Interviewer: How does a nanobody grip a surface that mixes acids and bases with small greasy patches and exposed backbone? That is the problem at this site on bacterial small ribosomal subunit protein bS16.

The target is: MITLAVRIRLSRIGRKHEAVFRMIAADSRNSRDGKFIEILGHYDPRRDPPKIELKEDRVLYWHKMGAKPTASSYSLIKKAGIELP

The starting nanobody is: QVQLQESGGGLVQAGGSLRLSCAASGTSSRIYNMGWYRQAPGKEREFVATINWDRNPYYADSVKGRFTISRDNAKNTVYLQMNSLKPEDTAVYYCAVKLWTEDGRKYWGQGTQVTVSS

Predicted structure:
């Protein structure tokens, strides 16, 4: 049986001089940048306060399915008030 | 510190409408995010809708198109307009707010009962 290896990570979507990010669920074995299974939200650190918009139910779903967040994604999930069991 | 007061719950026939309100007090800080969650008997509390300080909303799929979240920043109040109610919407509805903090702590209201009869 093939084990699903899904990561929750940030993908940059801004222009070269603009740090704007998308949080995605992506298959870690397919290492192409920007390739993803589902968009989980957006992060704009240029705003004051920074704009964190996460689809709470979808983040919880993928985590329940075993997806592992990167350190940067985990930090944003925590700041968004989403508790991962 | 932060206190939340929900109102607007009640008994309504299927297909009907209710409007929930939640006023936040006890803080001078801008509330970063406001939202609604619900818990039916024997089930875990589930996400319904949230709205950020710039009024950008997000909805659970089960309520999208039927519920509308809004906020009045001058009153620190969040609203949930619930239309086309179904018996499966029956639950205690909780208001939650989040200040901009490093720990992401949510503050919760006491809950208001919504009962949808068939």
């Amino acid at each position: 049986m093939i084990t699903l290896a899904v990561r929750i990570r940030l993908s940059r979507i801004g222009r070269k001089h603009e740090a704007v990010f998308r949080m995605i669920a992506a298959d870690s074995r397919n290492s192409r940048d920007g390739k993803f299974i589902e968009i989980l939200g957006h992060y704009d650190p240029r705003r004051d306060p920074p704009k964190i918009e996460l689809k709470e139910d979808r983040v919880l779903y993928w985590h329940k399915m075993g997806a592992k967040p990167t350190a940067s994604s985990y930090s944003l999930i925590k700041k968004a008030g989403i508790e991962l069991p | 510190q932060v206190q939340l007061q929900e109102s607007g719950g009640g008994l309504v026939q299927a297909g009907g409408s209710l409007r929930l309100s939640c006023a936040a007090s006890g803080t001078s800080s801008r509330i970063y995010n406001m939202g609604w969650y619900r818990q039916a008997p024997g089930k875990e509390r589930e996400f319904v809708a949230t709205i950020n300080w710039d009024r950008n909303p997000y909805y659970a799929d089960s309520v999208k198109g039927r519920f509308t979240i809004s906020r009045d920043n001058a009153k620190n109040t969040v609203y949930l307009q619930m239309n086309s109610l179904k018996p499966e919407d029956t639950a205690v509805y909780y208001c939650a707010v989040k200040l901009w903090t490093e720990d992401g702590r949510k503050y919760w209201g006491q809950g208001t009962q919504v009962t949808v009869s068939s």

Designer: It has to satisfy polar groups while covering the nonpolar ones. Every structure and binding effect here is computed, not measured. Numbering runs sequentially along each chain, with no antibody scheme. Each swap changes the nanobody and is judged against the parent, the best design so far.

Interviewer: Does N33→F, in CDR1, retain, exceed or fall short of the parent's binding?

Designer: It falls short in the prediction. N33 has no steady partner, while phenylalanine rests against target I52 and A80. But binder D54 loses its salt bridge to target K51, so the ring may disturb the fit nearby.

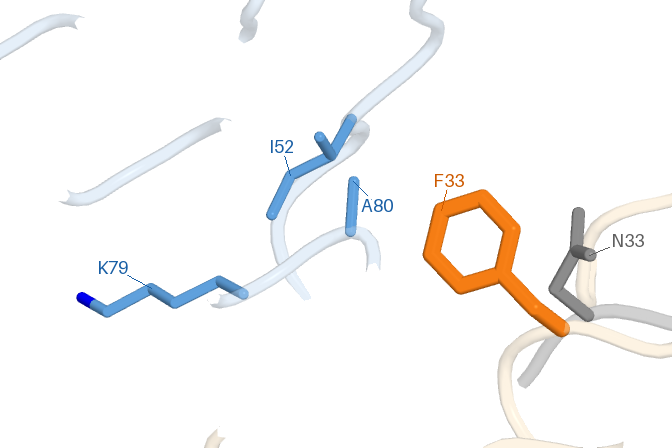
N33→F near target I52, K79 and A80, with the old side chain gray, the new one orange and target residues blue. In every panel, a dashed line is a polar contact in that particular model; the discussion ignores those that don't recur across predictions.

Interviewer: Is N33→F with D103→N, in CDR3, likely to make the binder stickier?

Designer: No, it is predicted to be less sticky. F33 only grazes target A80, and binder W100 loses touch with target I52. D103 brushes target K78, and asparagine brushes K79 too. Both designs carrying F33 trail the parent, which casts suspicion on the ring.

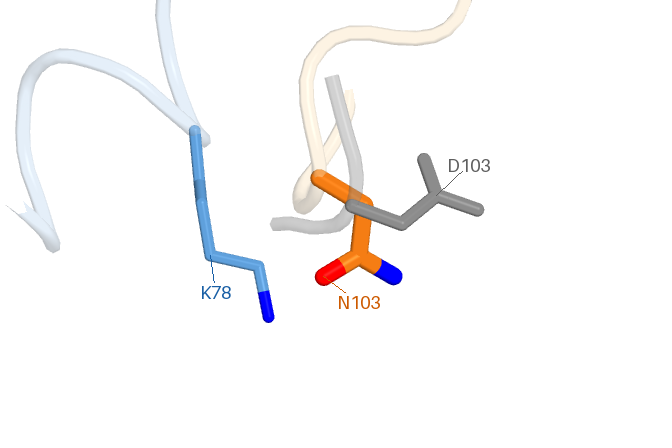
D103→N beside target K78.

Interviewer: Y58→F with D103→P binds about as well as the parent. True or false?

Designer: False; predicted binding is far worse, with no reliable placement on the target. In CDR2, Y58 lies against target K55 and D57 and hydrogen-bonds to D57. Phenylalanine lacks the hydroxyl, but proline could also distort CDR3, so either may be responsible.

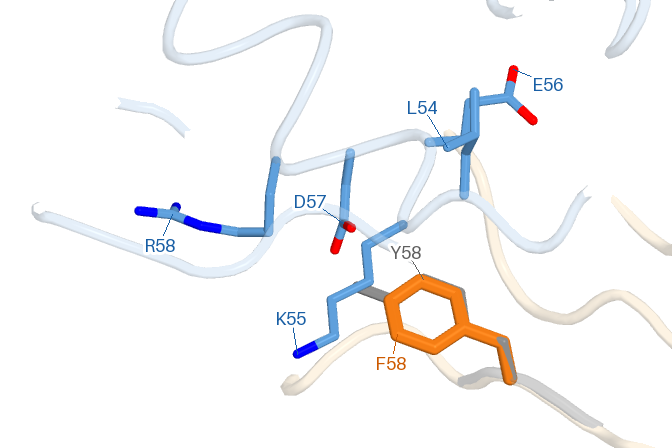
Y58→F, overlaid on the parent's pose, near target K55 and D57.

Interviewer: Up, down or flat: binding after Y32→R with D103→E?

Designer: Sharply down in the model, and the complex is uncertain. Y32, in CDR1, covers target P49 and hydrogen-bonds to the backbone of P50 and I52. Flexible, charged arginine seems a poor substitute, though the longer acid at 103 may contribute.

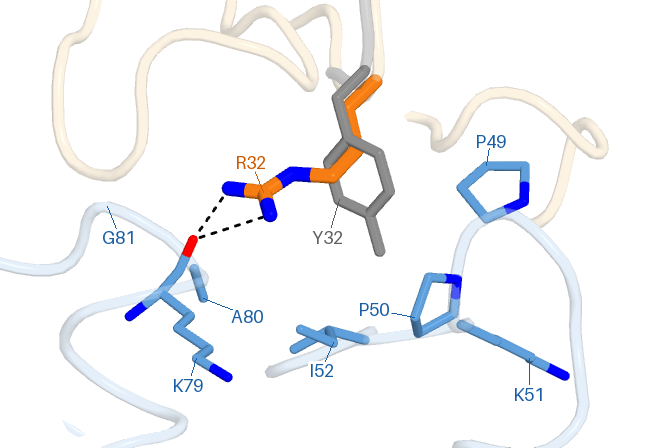
Y32→R near target P49, P50 and I52.

Interviewer: Is Y58→L a neutral change?

Designer: No, it is predicted to be highly detrimental, leaving no trustworthy binding arrangement. Leucine offers neither a flat ring for target K55 nor a hydrogen bond for D57. This lone swap suggests that greasy bulk is not enough here.

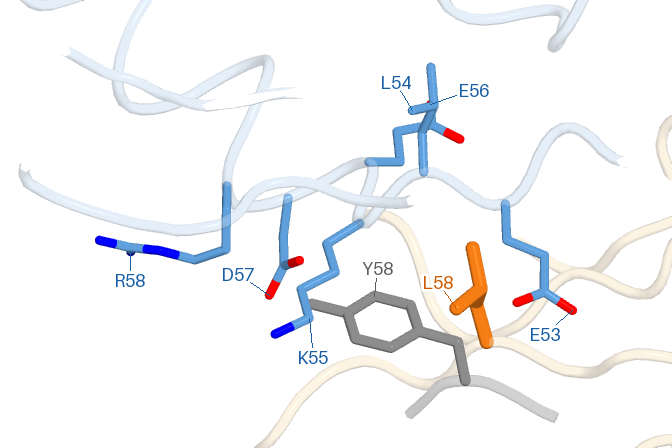
Y58→L near target K55 and D57.

Interviewer: How does W100→E change binding?

Designer: It severely erodes predicted binding, and no dependable complex emerges. W100, in CDR3, spreads over target P49, P50 and I52. Glutamate would trade that broad cover for a charge that is probably costly to bury.

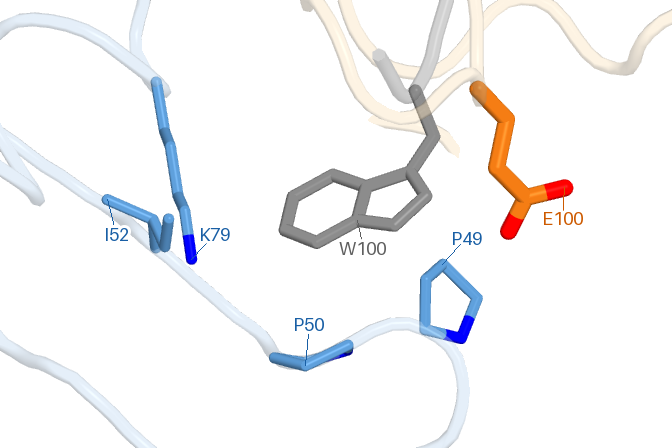
W100→E, overlaid on the parent's pose, near target P49, P50 and I52.

Interviewer: Does Y58→Q match the parent, beat it or fall short?

Designer: It falls far short in the prediction, with its position unresolved. Glutamine can donate a hydrogen bond, but lacks tyrosine's reach and flat face for target K55 and D57. Polarity alone apparently fails too.

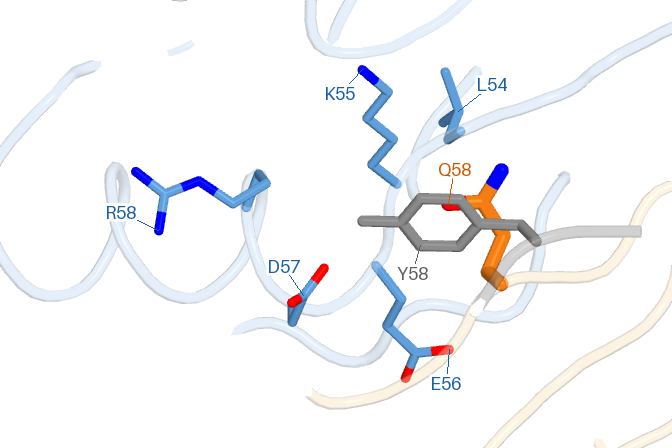
Y58→Q near target K55 and D57.

Interviewer: Would Y58→R with G104→D be stickier?

Designer: No, expect it to be much less sticky; the model cannot place it credibly. Arginine might pair with target D57, but would sit near positive K55. G104, in CDR3, skims target K78, K79 and G81, where a side chain could crowd the loop. The effects cannot be separated.

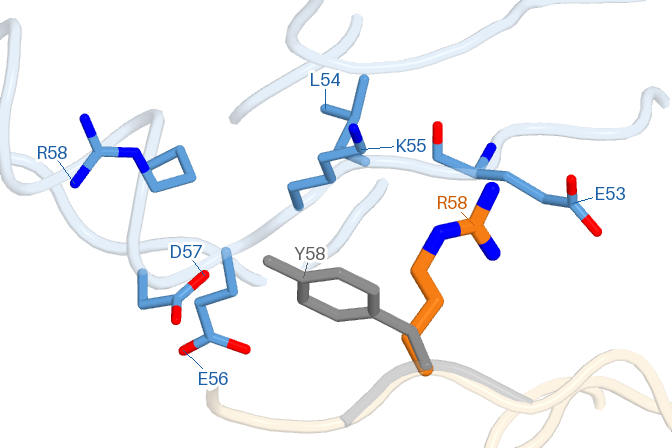
Y58→R, overlaid on the parent's pose, near target K55 and D57.

Interviewer: True or false: D54→V with Y58→T binds about like the parent?

Designer: False; computed binding is far worse, without a convincing fit. D54, in CDR2, forms salt bridges with target R47 and K51. Valine gives those up, though it removes a like charge near target E53. Threonine, meanwhile, is probably too short to reach D57.

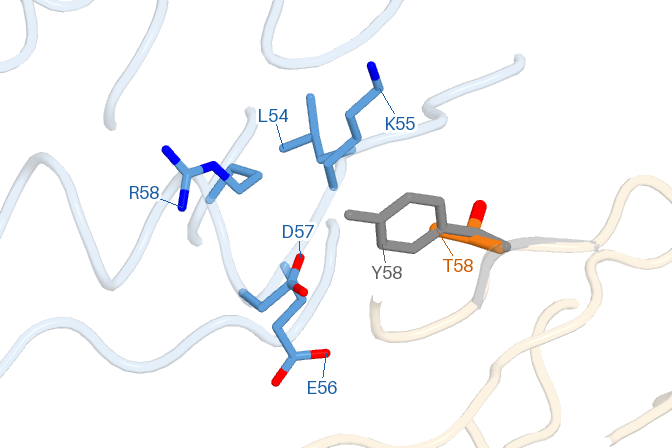
Y58→T, overlaid on the parent's pose, near target K55 and D57.

Interviewer: Which way does binding go after Y32→I with D103→Y?

Designer: Far down in the prediction, with no settled arrangement. Isoleucine could suit target P49, but its side chain cannot hydrogen-bond to the neighbouring backbone. Tyrosine at 103 also replaces a light touch on target K78 with considerable bulk, so the cause stays open.

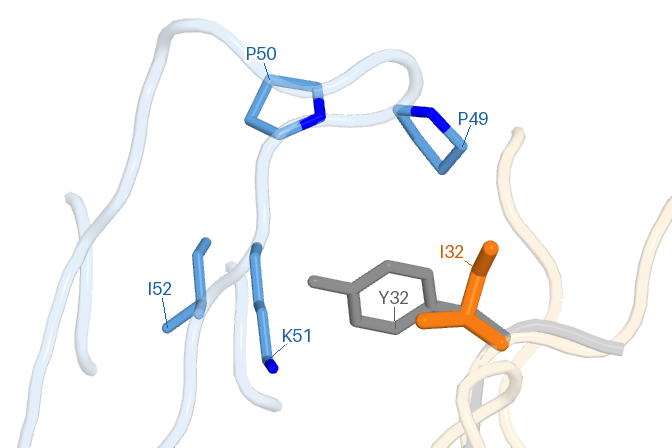
Y32→I, overlaid on the parent's pose, near target P49, P50 and I52.

Interviewer: Is Y32→L with G104→D neutral?

Designer: No, it is modelled as very detrimental, and the placement is unreliable. Leucine lacks tyrosine's ring and hydroxyl for the target's P49 to I52 stretch. Aspartate brings charge near target K78 and K79 but sacrifices glycine's flexibility. Either could matter.

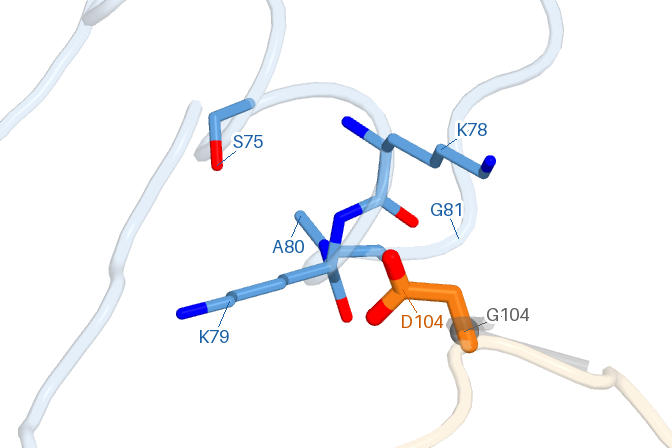
G104→D, overlaid on the parent's pose, near target K78, K79 and G81.

Interviewer: What do K98→V and D103→N together do to binding?

Designer: They boost predicted binding, and this design becomes the parent. In CDR3, valine gives up K98's hydrogen bond to the target K79 backbone but still sits against A80 and G81. N103 lightly touches target K78 and K79. Elsewhere, binder Y32 settles against target I52, W100 reaches K79, and N33 hydrogen-bonds to the A80 backbone. Binder D54 parts from target K51 and eases away from E53, while binder K106 loses its packing against G81. A compact side chain at 98 may let the surfaces close up, but neither swap earns the credit alone.

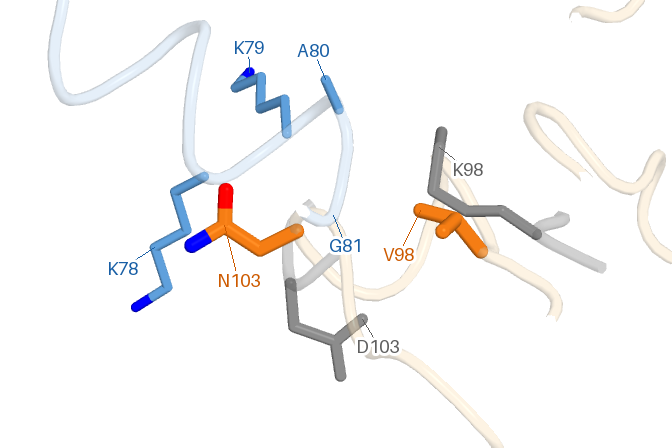
K98→V and D103→N near target K78, K79, A80 and G81.

Interviewer: Does D54→E with G104→D exceed, retain or fall short of this parent's binding?

Designer: It falls far short in the model. E54 keeps the salt bridge to target R47 and leans on K51, D104 presses against target K78, and binder R30 gains a salt bridge to target D48. Binder V98 loses target A80, but the contacts hardly explain so large a drop.

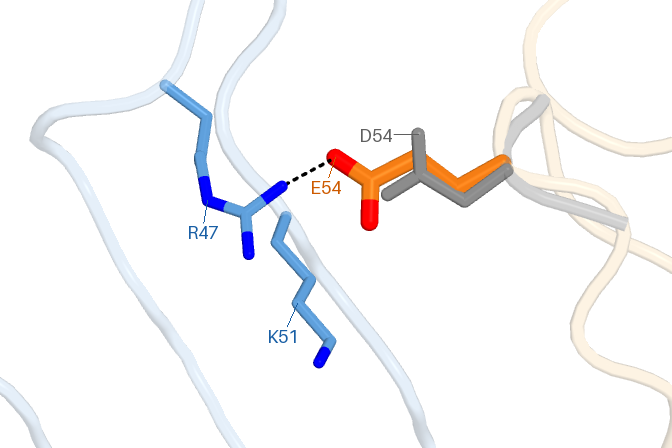
D54→E beside target R47 and K51.

Interviewer: Is V98→Y likely to be stickier?

Designer: No, it is predicted to be far less sticky. Tyrosine meets target A80 and G81 just as valine does, so the contacts give no explanation. Its ring may simply be too bulky.

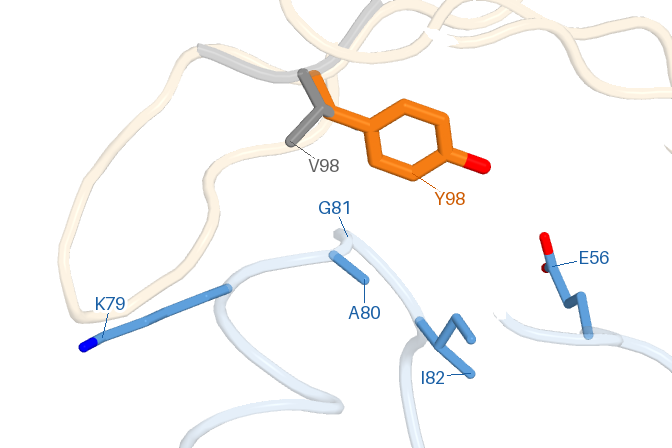
V98→Y near target A80 and G81.

Interviewer: T50→S with Y58→N binds about as well as the parent. True?

Designer: False; expected binding is far worse, and no believable complex forms. T50, in CDR2, only skims target E56, while short asparagine is unlikely to reproduce tyrosine's hold on target K55 and D57. Earlier results point toward position 58, without clearing serine.

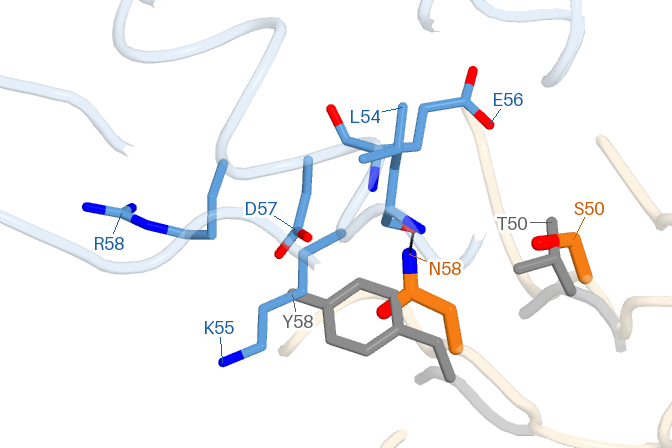
Y58→N and T50→S near target K55, E56 and D57.

Interviewer: Up, down or flat after W53→L, in CDR2?

Designer: Up in the prediction, so this becomes the parent. Tryptophan has only glancing contact with target P49 in the previous parent, whereas leucine nestles against it. Binder N56 stops packing against target E53, yet the smaller hydrophobe seems a better match for the proline.

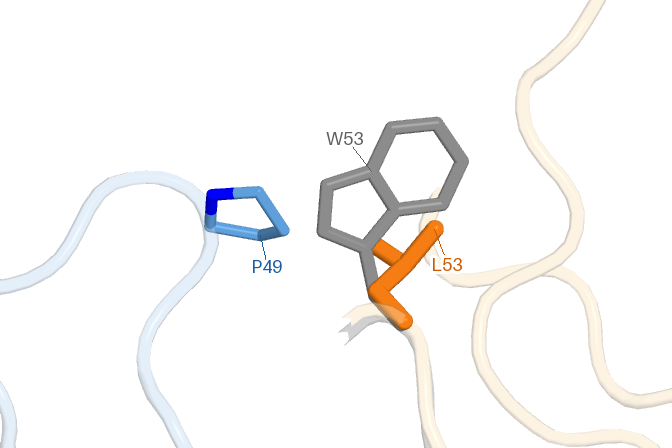
W53→L beside target P49.

Interviewer: Is V98→H neutral?

Designer: No, it is predicted to be strongly detrimental. The binder adopts a different pose, with histidine against target E56 instead of A80 and G81. Together with tyrosine, this suggests that rigid rings fit poorly here.

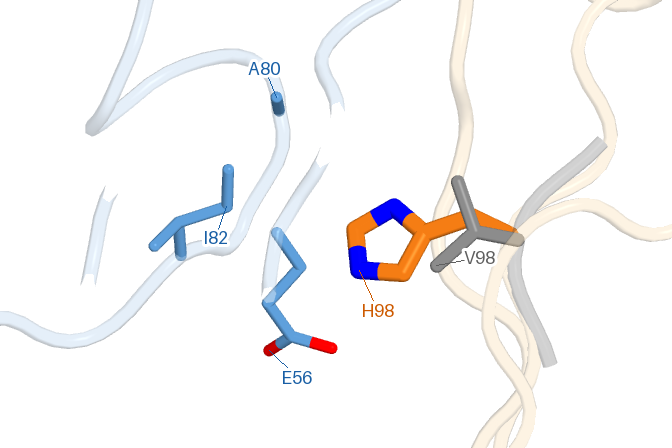
V98→H, with the parent overlaid on the new pose, near target E56, A80 and I82.

Interviewer: How does N103→I with G104→Q change binding?

Designer: It greatly erodes computed binding, leaving the placement in doubt. In this parent N103 hydrogen-bonds to target K79, which isoleucine's side chain cannot do. Glutamine adds bulk where glycine skims target K78, K79 and G81. Both are plausible causes.

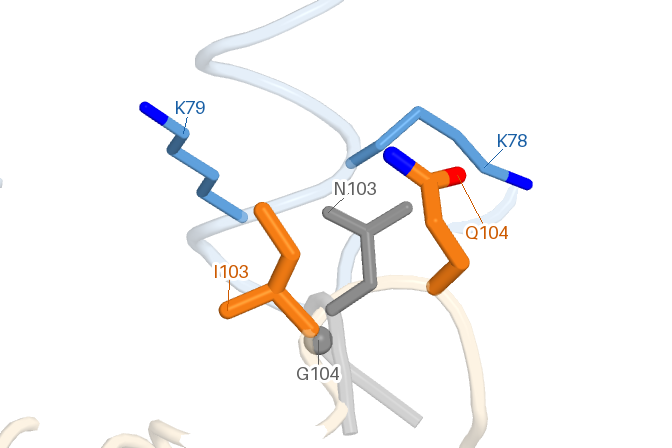
N103→I and G104→Q near target K78 and K79.

Interviewer: Which design comes out best overall?

Designer: The one carrying W53→L, K98→V and D103→N. It is predicted to bind far better than the start, with moderate confidence in its interface.

Its sequence is: QVQLQESGGGLVQAGGSLRLSCAASGTSSRIYNMGWYRQAPGKEREFVATINLDRNPYYADSVKGRFTISRDNAKNTVYLQMNSLKPEDTAVYYCAVVLWTENGRKYWGQGTQVTVSS

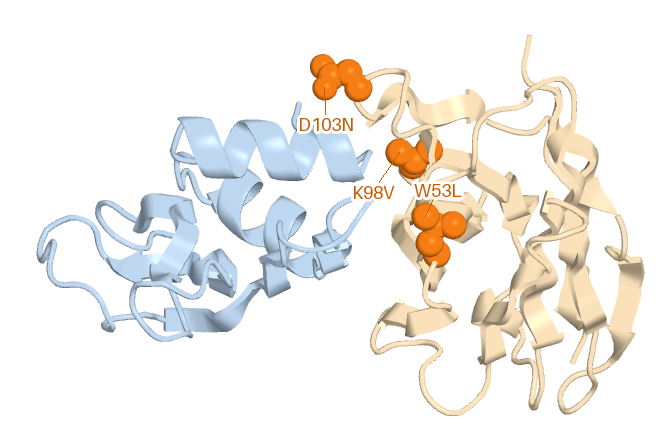
The final complex, with the target pale blue, the binder pale orange and side chains that differ from the start as orange spheres.

Interviewer: What does this target want from a binder?

Designer: The predictions favor nonpolar cover over target P49, P50 and I52, supplied by binder Y32, W100 and the smaller L53, with Y32 also hydrogen-bonding to backbone. They favor tyrosine at 58, offering both ring and hydroxyl to target K55 and D57. Around target K79 to G81, they favor compact V98 with the neutral amides N33 and N103.

The best model also keeps binder Y37, F47 and K106 around target E56, binder N52 and N56 hydrogen-bonded to E53, and binder D54 paired with R47.

The predictions argue against replacing Y58, putting an acid at 100, or adding phenylalanine at 33 or rings at 98. Keeping Y32, D54 and G104 also looks prudent, though that evidence comes only from paired swaps.